# Mutating an antibody against the tail terminator

The target is the tail terminator protein.

Target sequence: MEAPITFPDVERLIIDNLKFRSEFAGVEIDNRPAADFDGKRKAVLVSRTGGAWVDDLHLDQPLVELEVYGPDKTAAHALSLLVRTALLQLRGTVYGSAVVHDVVETEAVRWFPDFNRPGANRYRTTVWLALRPVS

Starting antibody Fv, numbered sequentially along each chain: VH: EVQLVESGGGVVQPGRSLRLSCAASGFTFSDYSMHWVRQAPGRGLEWVAVIYSLGNLAHYVDSVKGRFTISRDNSKNTLYLQMNSLRAEDTAVYFCASERYSRSDALEYWGQGTLVTVSS VL: DIQMTQSPSSLSASVGDRVTITCRASQSVYSKLNWYQQKPGKAPNLLIFAASRLQSGVPSRFSGSGSGTEFTLTISSLQPEDFAAYYCLQSLDSPYTFGQGTRLEIK

Co-folded model of the target and the binder:
């Protein structure tokens, strides 16, 4: 019996692609915050928050939230715009056995205070990705 | 049981090539970023290269850029290091290591190493 | 590239002693700092990840502390099997960089 088709972990797909890019040097990029994270340093948190795998179409459509922090609001905003550009540039890329067919910004970059971390500087954006098997 | 087993080391002259392999078992290979780390005799550890889990993305230490190529074949659970234009300073034990993304990029599993000696 | 400097380079201590090894980064690595033990002729083993998290199966006498640029590995009561080299590794940015290592000898 042939193994079912599986799609890569989209959080890892995004984290690896961001860490590869030189503009993110010195930026903490992860799918969960460090234990001592205070939200006052350059960081990107990547979370799959939804989306569906459509088995009959061999398609995964993850919804992914990006939380972007900086040492001040200007730095966090600038980093968030770099993140947005990098996410849109994933279109057409291959990661493992999947191709990123499309990336759609569903929630534009916006200031989103982190009430659990006083004084933190956070912007948020949300994207849909469409992942299909290579060939 | 997790195993990483390196092979392909040997004695070669400067300027020649070798290809190292790392066979993986006991875990889902495609879920891990894979690394090469080397250690010259009597010396410390030096990170050499990474290839991310399911993609063609790779990074290298500056001293090997343009000479070494890291690659992986997930269908064979195997990591490779193609080493071209070898130099005496490349003499080392080469370890493969795996990184789980949820461990803050820690190199969790290690092979036993394979020795590469570059001498005339 | 982020430079990692360990101290001391070598250390002699007796069984039962408390031992500390320090690792300093040339710039903040936040908590992306890992500690490894390497016994002669063997591959390194992960001891501590995320600066302070103990790897499964590692004795509780090992502990890690620090964040940013300065980190410490502590062995609270040295055992004969702790004779080894110890390395820190920053995993914030490629290239990942190790400290130069600390050789621990039992008197």
């Amino acid at each position: 019996m042939e193994a079912p088709i599986t799609f890569p972990d989209v959080e890892r797909l995004i984290i690896d692609n961001l860490k590869f890019r030189s503009e993110f040097a010195g930026v903490e990029i992860d799918n969960r915050p460090a234990a001592d994270f205070d939200g006052k340093r350059k960081a990107v948190l990547v979370s799959r928050t939804g989306g569906a795998w459509v088995d009959d179409l061999h398609l995964d459509q993850p919804l992914v939230e990006l939380e972007v922090y900086g040492p001040d609001k200007t730095a966090a905003h600038a980093l968030s715009l770099l993140v947005r550009t990098a996410l849109l540039q994933l279109r057409g890329t291959v990661y493992g056995s999947a191709v990123v067919h499309d990336v759609v910004e569903t929630e534009a970059v916006r200031w989103f205070p982190d009430f659990n971390r006083p004084g933190a500087n956070r912007y948020r954006t949300t994207v849909w990705l469409a992942l299909r098997p290579v060939s | 049981e997790v195993q990483l087993v390196e092979s392909g080391g040997g004695v070669v002259q400067p300027g020649r090539s070798l290809r190292l392999s790392c066979a993986a078992s006991g875990f889902t290979f495609s879920d891990y970023s894979m690394h090469w780390v080397r250690q010259a005799p009597g010396r410390g550890l030096e990170w050499v290269a990474v290839i991310y889990s399911l993609g063609n993305l790779a990074h290298y230490v500056d001293s090997v850029k343009g000479r070494f190529t890291i690659s992986r074949d997930n269908s064979k659970n195997t990591l490779y290091l193609q080493m071209n234009s070898l130099r005496a300073e490349d003499t080392a034990v080469y370890f493969c290591a795996s990184e789980r993304y949820s461990r803050s990029d820690a190199l969790e599993y290690w092979g036993q190493g394979t020795l590469v000696t570059v001498s005339s | 590239d982020i430079q990692m400097t360990q101290s001391p380079s070598s250390l002699s201590a007796s069984v039962g002693d408390r031992v500390t090894i320090t690792c300093r980064a040339s710039q903040s690595v936040y908590s992306k700092l890992n500690w490894y033990q390497q016994k002669p002729g063997k591959a390194p083993n992960l001891l501590i990840f995320a600066a302070s998290r103990l790897q499964s199966g590692v004795p509780s006498r090992f502990s890690g502390s620090g964040s940013g640029t300065e980190f410490t590995l502590t062995i609270s009561s040295l055992q004969p099997e702790d004779f080894a080299a110890y390395y820190c590794l920053q995993s914030l940015d490629s290239p990942y960089t190790f400290g130069q290592g600390t050789r621990l000898e039992i008197k």

Every structure here is a computed model, and every binding outcome is a prediction, not a measurement.

## Round 1: heavy-chain L54D and light-chain L92F

Together, heavy-chain L54D and light-chain L92F sharply reduce predicted binding. Originally, heavy-chain L54 rests against target Y95, and light-chain L92 against target G26 and E28. The variant cannot be placed reliably on the target, so its contacts are unknown, and neither mutation can be blamed alone.

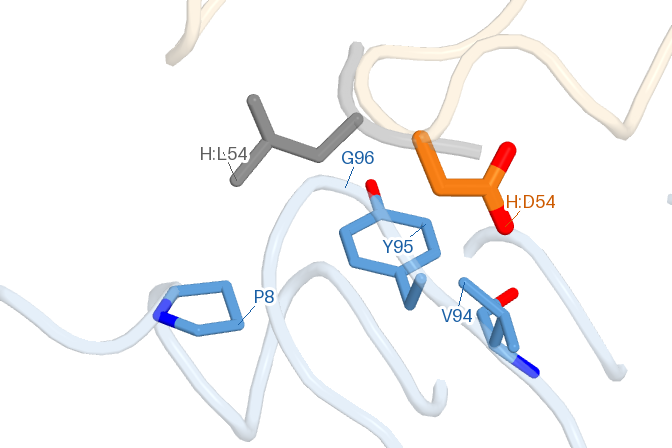
Heavy-chain L54D, overlaid on the earlier pose near target P8 and V94–G96, with the old side chain gray, the new one orange and target residues blue. Only one of the repeated predictions is pictured each time, with dashes for its possible hydrogen bonds; the description keeps to bonds found in a majority of the models.

## Round 2: light-chain D93W

With light-chain D93W, predicted binding is greatly reduced. The aspartate touches target A25 and hydrogen-bonds to the backbone of target G26. The variant has no dependable pose, but tryptophan may be too bulky here, and its side chain cannot accept that bond.

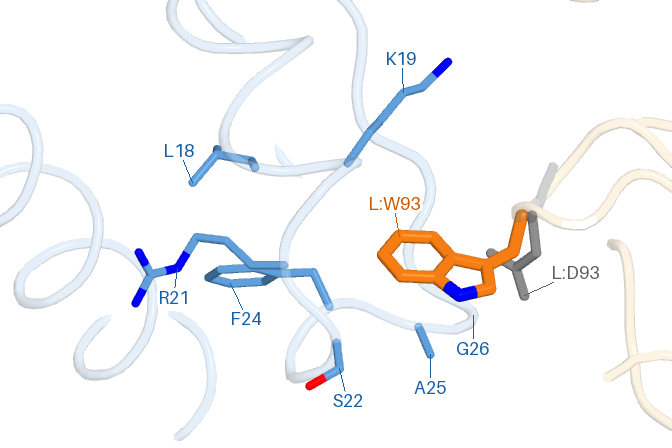
Light-chain D93W beside target residues including K19, A25 and G26.

## Round 3: light-chain K32L

Light-chain K32L reduces predicted binding severely. The lysine sits near the like-charged target K19 but also forms a salt bridge with target D30. Losing that pairing may outweigh any relief from repulsion, although the leucine variant's placement is too uncertain to tell.

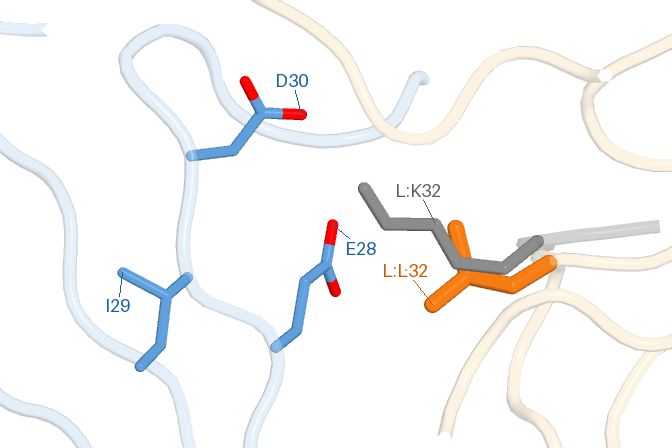
Light-chain K32L with target E28, I29 and D30.

## Round 4: heavy-chain L54E

Predicted binding is reduced by heavy-chain L54E, so the starting design stays. Glutamate keeps leucine's contact with target Y95 and also reaches target G96. Its charge is probably the drawback, since shielding a carboxylate from water against an aromatic ring is costly.

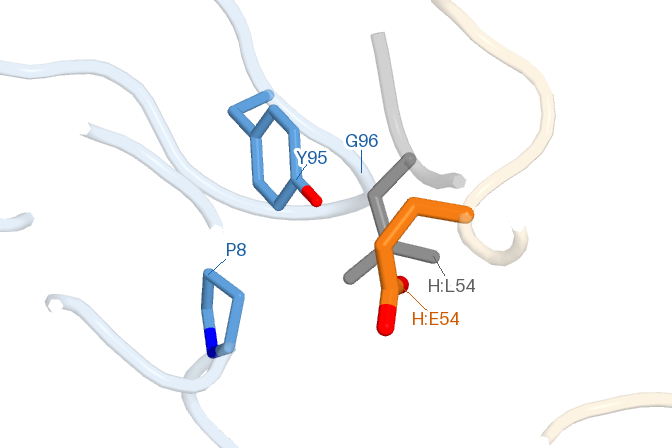
Heavy-chain L54E near target P8, Y95 and G96.

## Round 5: heavy-chain Y52F and A58G

Heavy-chain Y52F and A58G improve predicted binding, giving a new best design so far. Phenylalanine lies against target D16 and F20 as tyrosine did, so the hydroxyl seems dispensable. Alanine only grazed target F20, and glycine makes no consistent contact.

Elsewhere, hydrogen bonds form to target R12 and D36, while heavy-chain L57 leaves target F20 and the salt bridge to target D30 opens. These trades do not reveal which mutation matters.

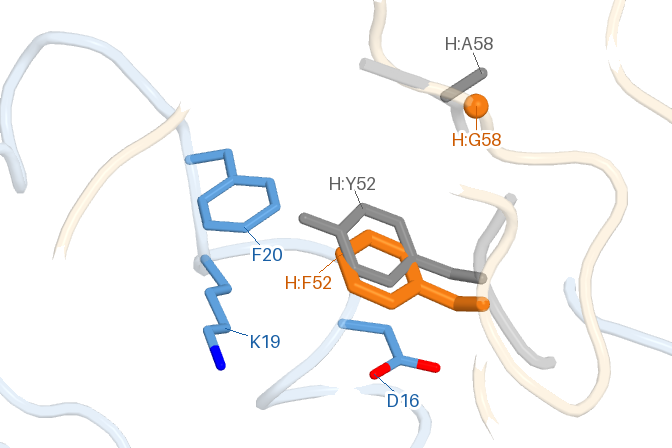
Heavy-chain Y52F and A58G with target D16, K19 and F20.

## Round 6: light-chain S94F

Adding light-chain S94F improves predicted binding, and it is carried forward. Serine touched target F20, whereas phenylalanine leans on target K19, whose long hydrocarbon stem plausibly suits a ring. The antibody also shifts, giving up a hydrogen bond to target R12 while bringing heavy-chain S30, D31 and S53 against target G96, P8 and Y95, respectively.

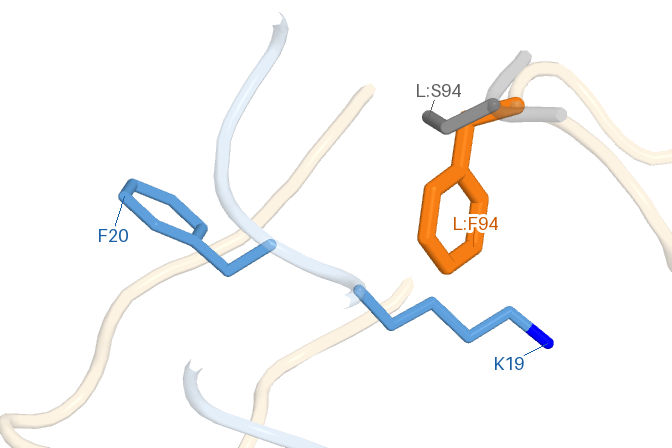
Light-chain S94F beside target K19 and F20.

## Round 7: heavy-chain D105E

Heavy-chain D105E reduces predicted binding. Aspartate forms salt bridges with target R12 and K19, but glutamate holds no lasting contact. The charge is identical, so the extra methylene apparently carries it out of position.

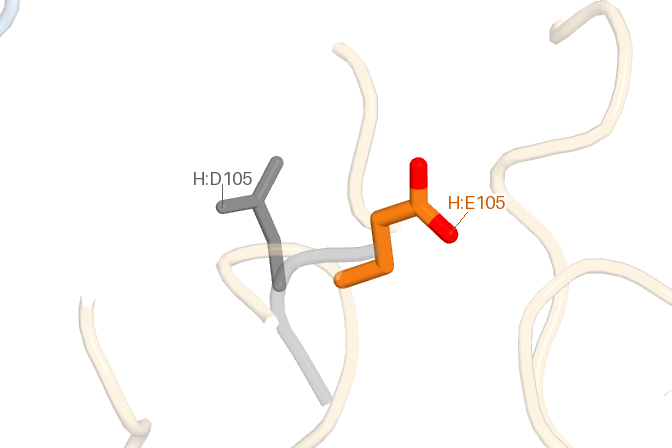
Heavy-chain D105E, with the earlier binder overlaid on the new pose and no target residue close enough to draw.

## Round 8: heavy-chain R103K

With heavy-chain R103K, predicted binding is reduced. Arginine rests against target N31, while lysine finds no steady partner. Both are positive, which suggests that arginine's reach or flat guanidinium group contributes something beyond charge.

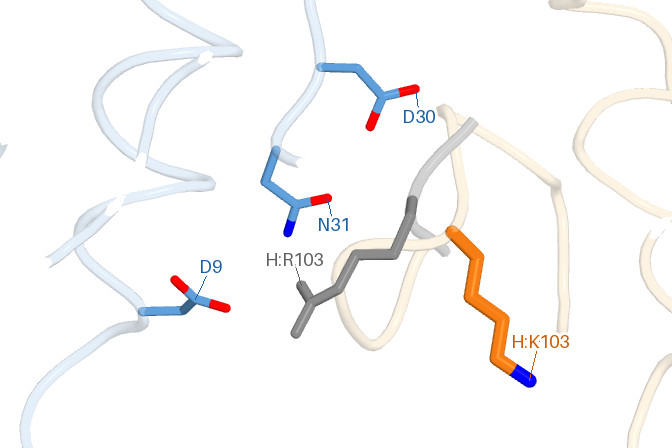
Heavy-chain R103K near target D9, D30 and N31.

## Round 9: light-chain S91R

Light-chain S91R leads to reduced predicted binding. The serine's backbone hydrogen-bonds to target K19. Arginine loses that bond, and the antibody moves, shedding the heavy-chain contacts gained in round 6. A long, positive side chain is probably unwelcome so near a lysine.

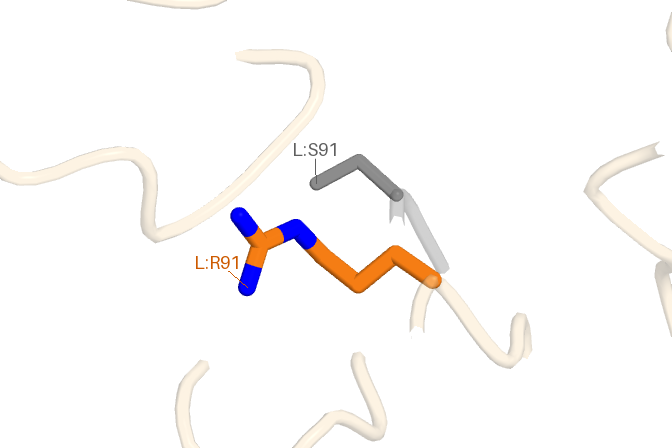
Light-chain S91R, with no target residue near enough to show.

## Round 10: light-chain Y30G

Predicted binding improves with light-chain Y30G, which joins the best design so far. Tyrosine lay against target E28 and R41, and glycine hardly reaches them. However, neighboring light-chain S31 now hydrogen-bonds to target E28 through both backbone and side chain, and the heavy-chain D31 backbone bonds to target Y95. Removing the ring seems to make room for better polar contacts.

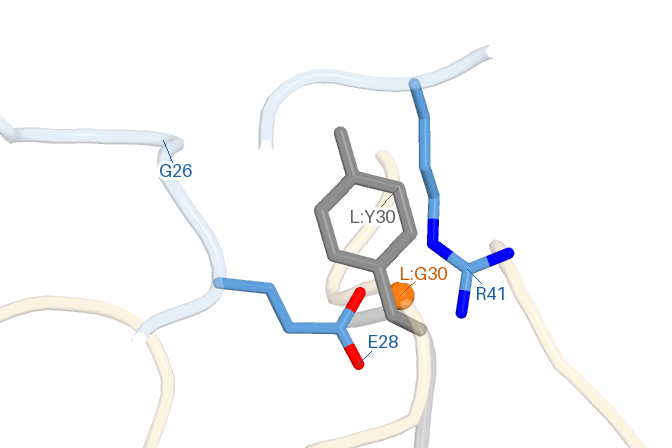
Light-chain Y30G with target G26, E28 and R41.

## Round 11: heavy-chain S30G

Heavy-chain S30G leaves predicted binding essentially unchanged and is not kept. Serine sits against target G96, which glycine only brushes, so that contact appears to contribute little.

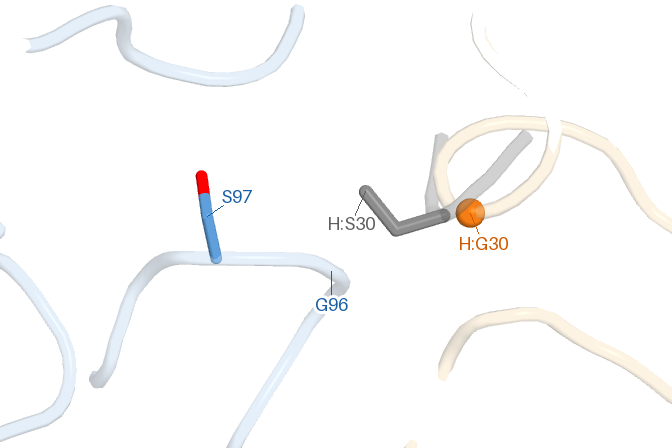
Heavy-chain S30G beside target G96 and S97.

## Round 12: heavy-chain F52L

Heavy-chain F52L reduces predicted binding. Leucine still meets target D16 and F20, but hydrogen bonds disappear between heavy-chain G55 and target V94, and between heavy-chain H59 and target F20. An aromatic ring may help seat the surrounding loop against the target's backbone.

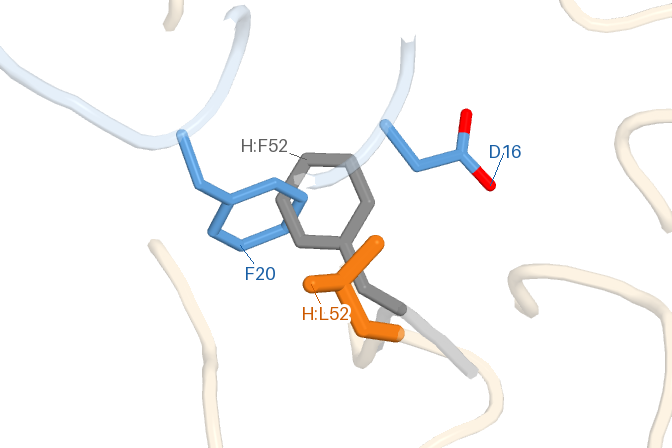
Heavy-chain F52L with target D16 and F20.

## Round 13: heavy-chain L57I and light-chain G30S

Combining heavy-chain L57I with light-chain G30S greatly reduces predicted binding. Isoleucine keeps leucine's contact with target F20. Serine presses against target E28 and R41, as tyrosine once did, and light-chain S31 loses its hydrogen bonds to target E28. This fits the idea that a side chain here obstructs its neighbor, though isoleucine's different branching could also be responsible.

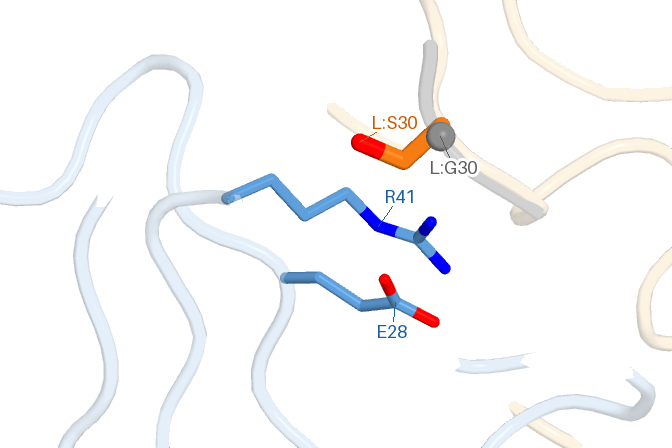
Light-chain G30S near target E28 and R41.

## Round 14: heavy-chain R103F and light-chain R53N

Predicted binding is about the same with heavy-chain R103F and light-chain R53N, and neither is retained. Heavy-chain R103 by now lies against target R12 and I15; phenylalanine instead meets target D30 and R32–A34. Light-chain R53 touches target R32 and bonds to the target P33 backbone, while asparagine merely skims target A35.

Both mutations remove like-charge encounters, and target K19 switches its salt bridge from heavy-chain D105 to heavy-chain E99. The gains and losses may cancel.

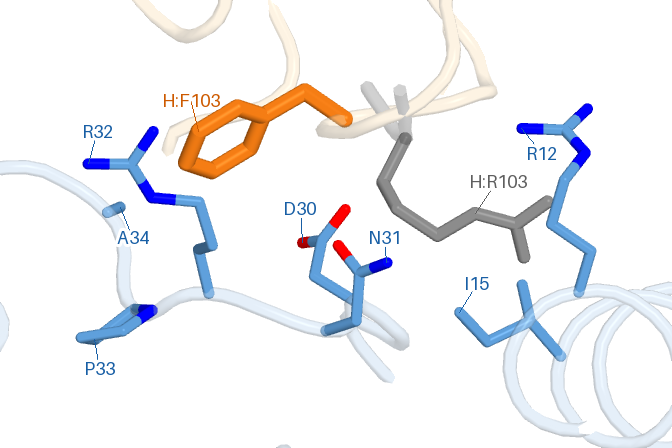
Heavy-chain R103F among target R12, I15 and D30–A34.

## Round 15: light-chain L92G

Light-chain L92G reduces predicted binding. Leucine covers target G26 and E28, whereas glycine offers a backbone hydrogen bond to target G26. The pose changes, and heavy-chain S30 and D31 trade contacts around target P8, Y95 and G96 for target R12. Leucine's bulk may help maintain the antibody's orientation.

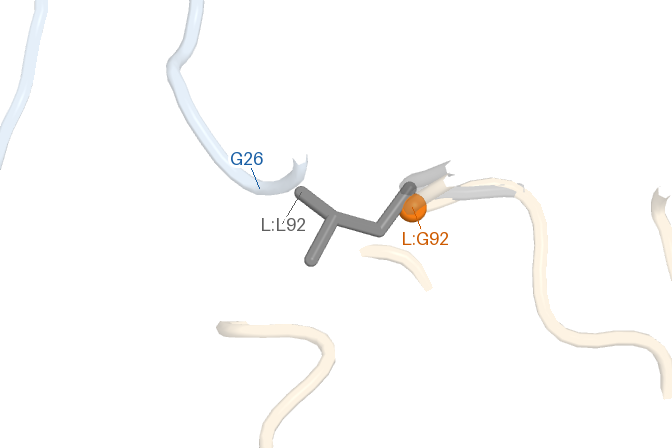
Light-chain L92G near target G26, with the earlier binder overlaid on the new pose.

## Round 16: light-chain R53F

With light-chain R53F, predicted binding is effectively unchanged, and the mutation is dropped. Arginine's contacts with target R32 and P33 give way to a ring against target A35, while the heavy-chain R103 backbone gains a hydrogen bond to target N31. Together with less repulsion from target R32, this may offset what is lost.

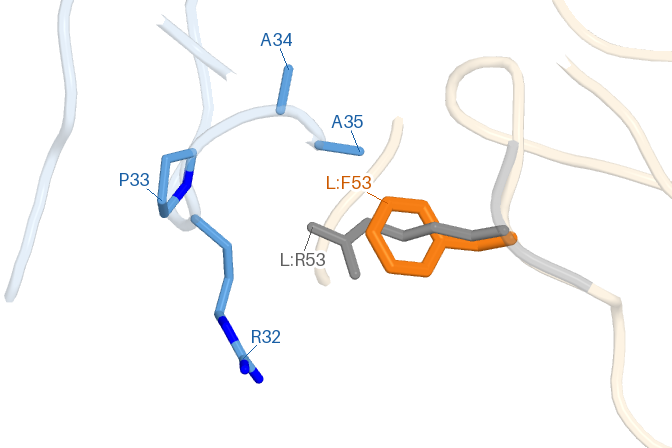
Light-chain R53F beside target R32–A35.

## The resulting design

The best design overall comes from round 10. It carries heavy-chain Y52F and A58G plus light-chain Y30G and S94F. Its predicted binding is greatly improved over the start, and its interface is modeled with confidence.

Final sequence: VH: EVQLVESGGGVVQPGRSLRLSCAASGFTFSDYSMHWVRQAPGRGLEWVAVIFSLGNLGHYVDSVKGRFTISRDNSKNTLYLQMNSLRAEDTAVYFCASERYSRSDALEYWGQGTLVTVSS VL: DIQMTQSPSSLSASVGDRVTITCRASQSVGSKLNWYQQKPGKAPNLLIFAASRLQSGVPSRFSGSGSGTEFTLTISSLQPEDFAAYYCLQSLDFPYTFGQGTRLEIK

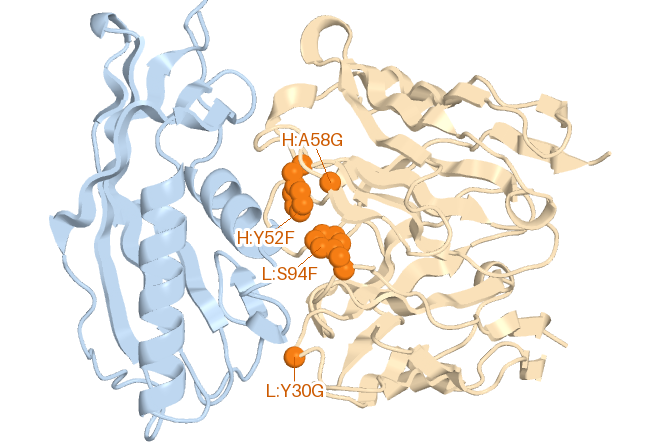
The whole final complex, with the target pale blue, the binder pale orange and side chains that differ from the start as orange spheres.

## What this target wants from a binder

Around target R12 and K19, the predictions favor a precisely placed negative charge, supplied by heavy-chain D105, and a ring against the lysine, supplied by light-chain F94. They disfavor lengthening that aspartate or replacing light-chain S91 with arginine.

At target D16, F20 and Y95, the models prefer an aromatic residue at heavy-chain 52 and leucine over an acid at heavy-chain 54. Heavy-chain F52 and G58 are supported as an improvement only as a pair.

Along target A25–D30, the favored light-chain residues are K32 for its salt bridge, D93 for its hydrogen bond, L92 for packing and G30, apparently for the room it gives S31. Leucine at light-chain 32 and tryptophan at light-chain 93 are predicted to be especially costly.

Heavy-chain 30 and light-chain 53 tolerate the substitutions tried. Elsewhere, even mutations that preserve charge deserve caution: heavy-chain D105E and R103K both reduce predicted binding, suggesting that this surface is sensitive to side-chain length and shape as well.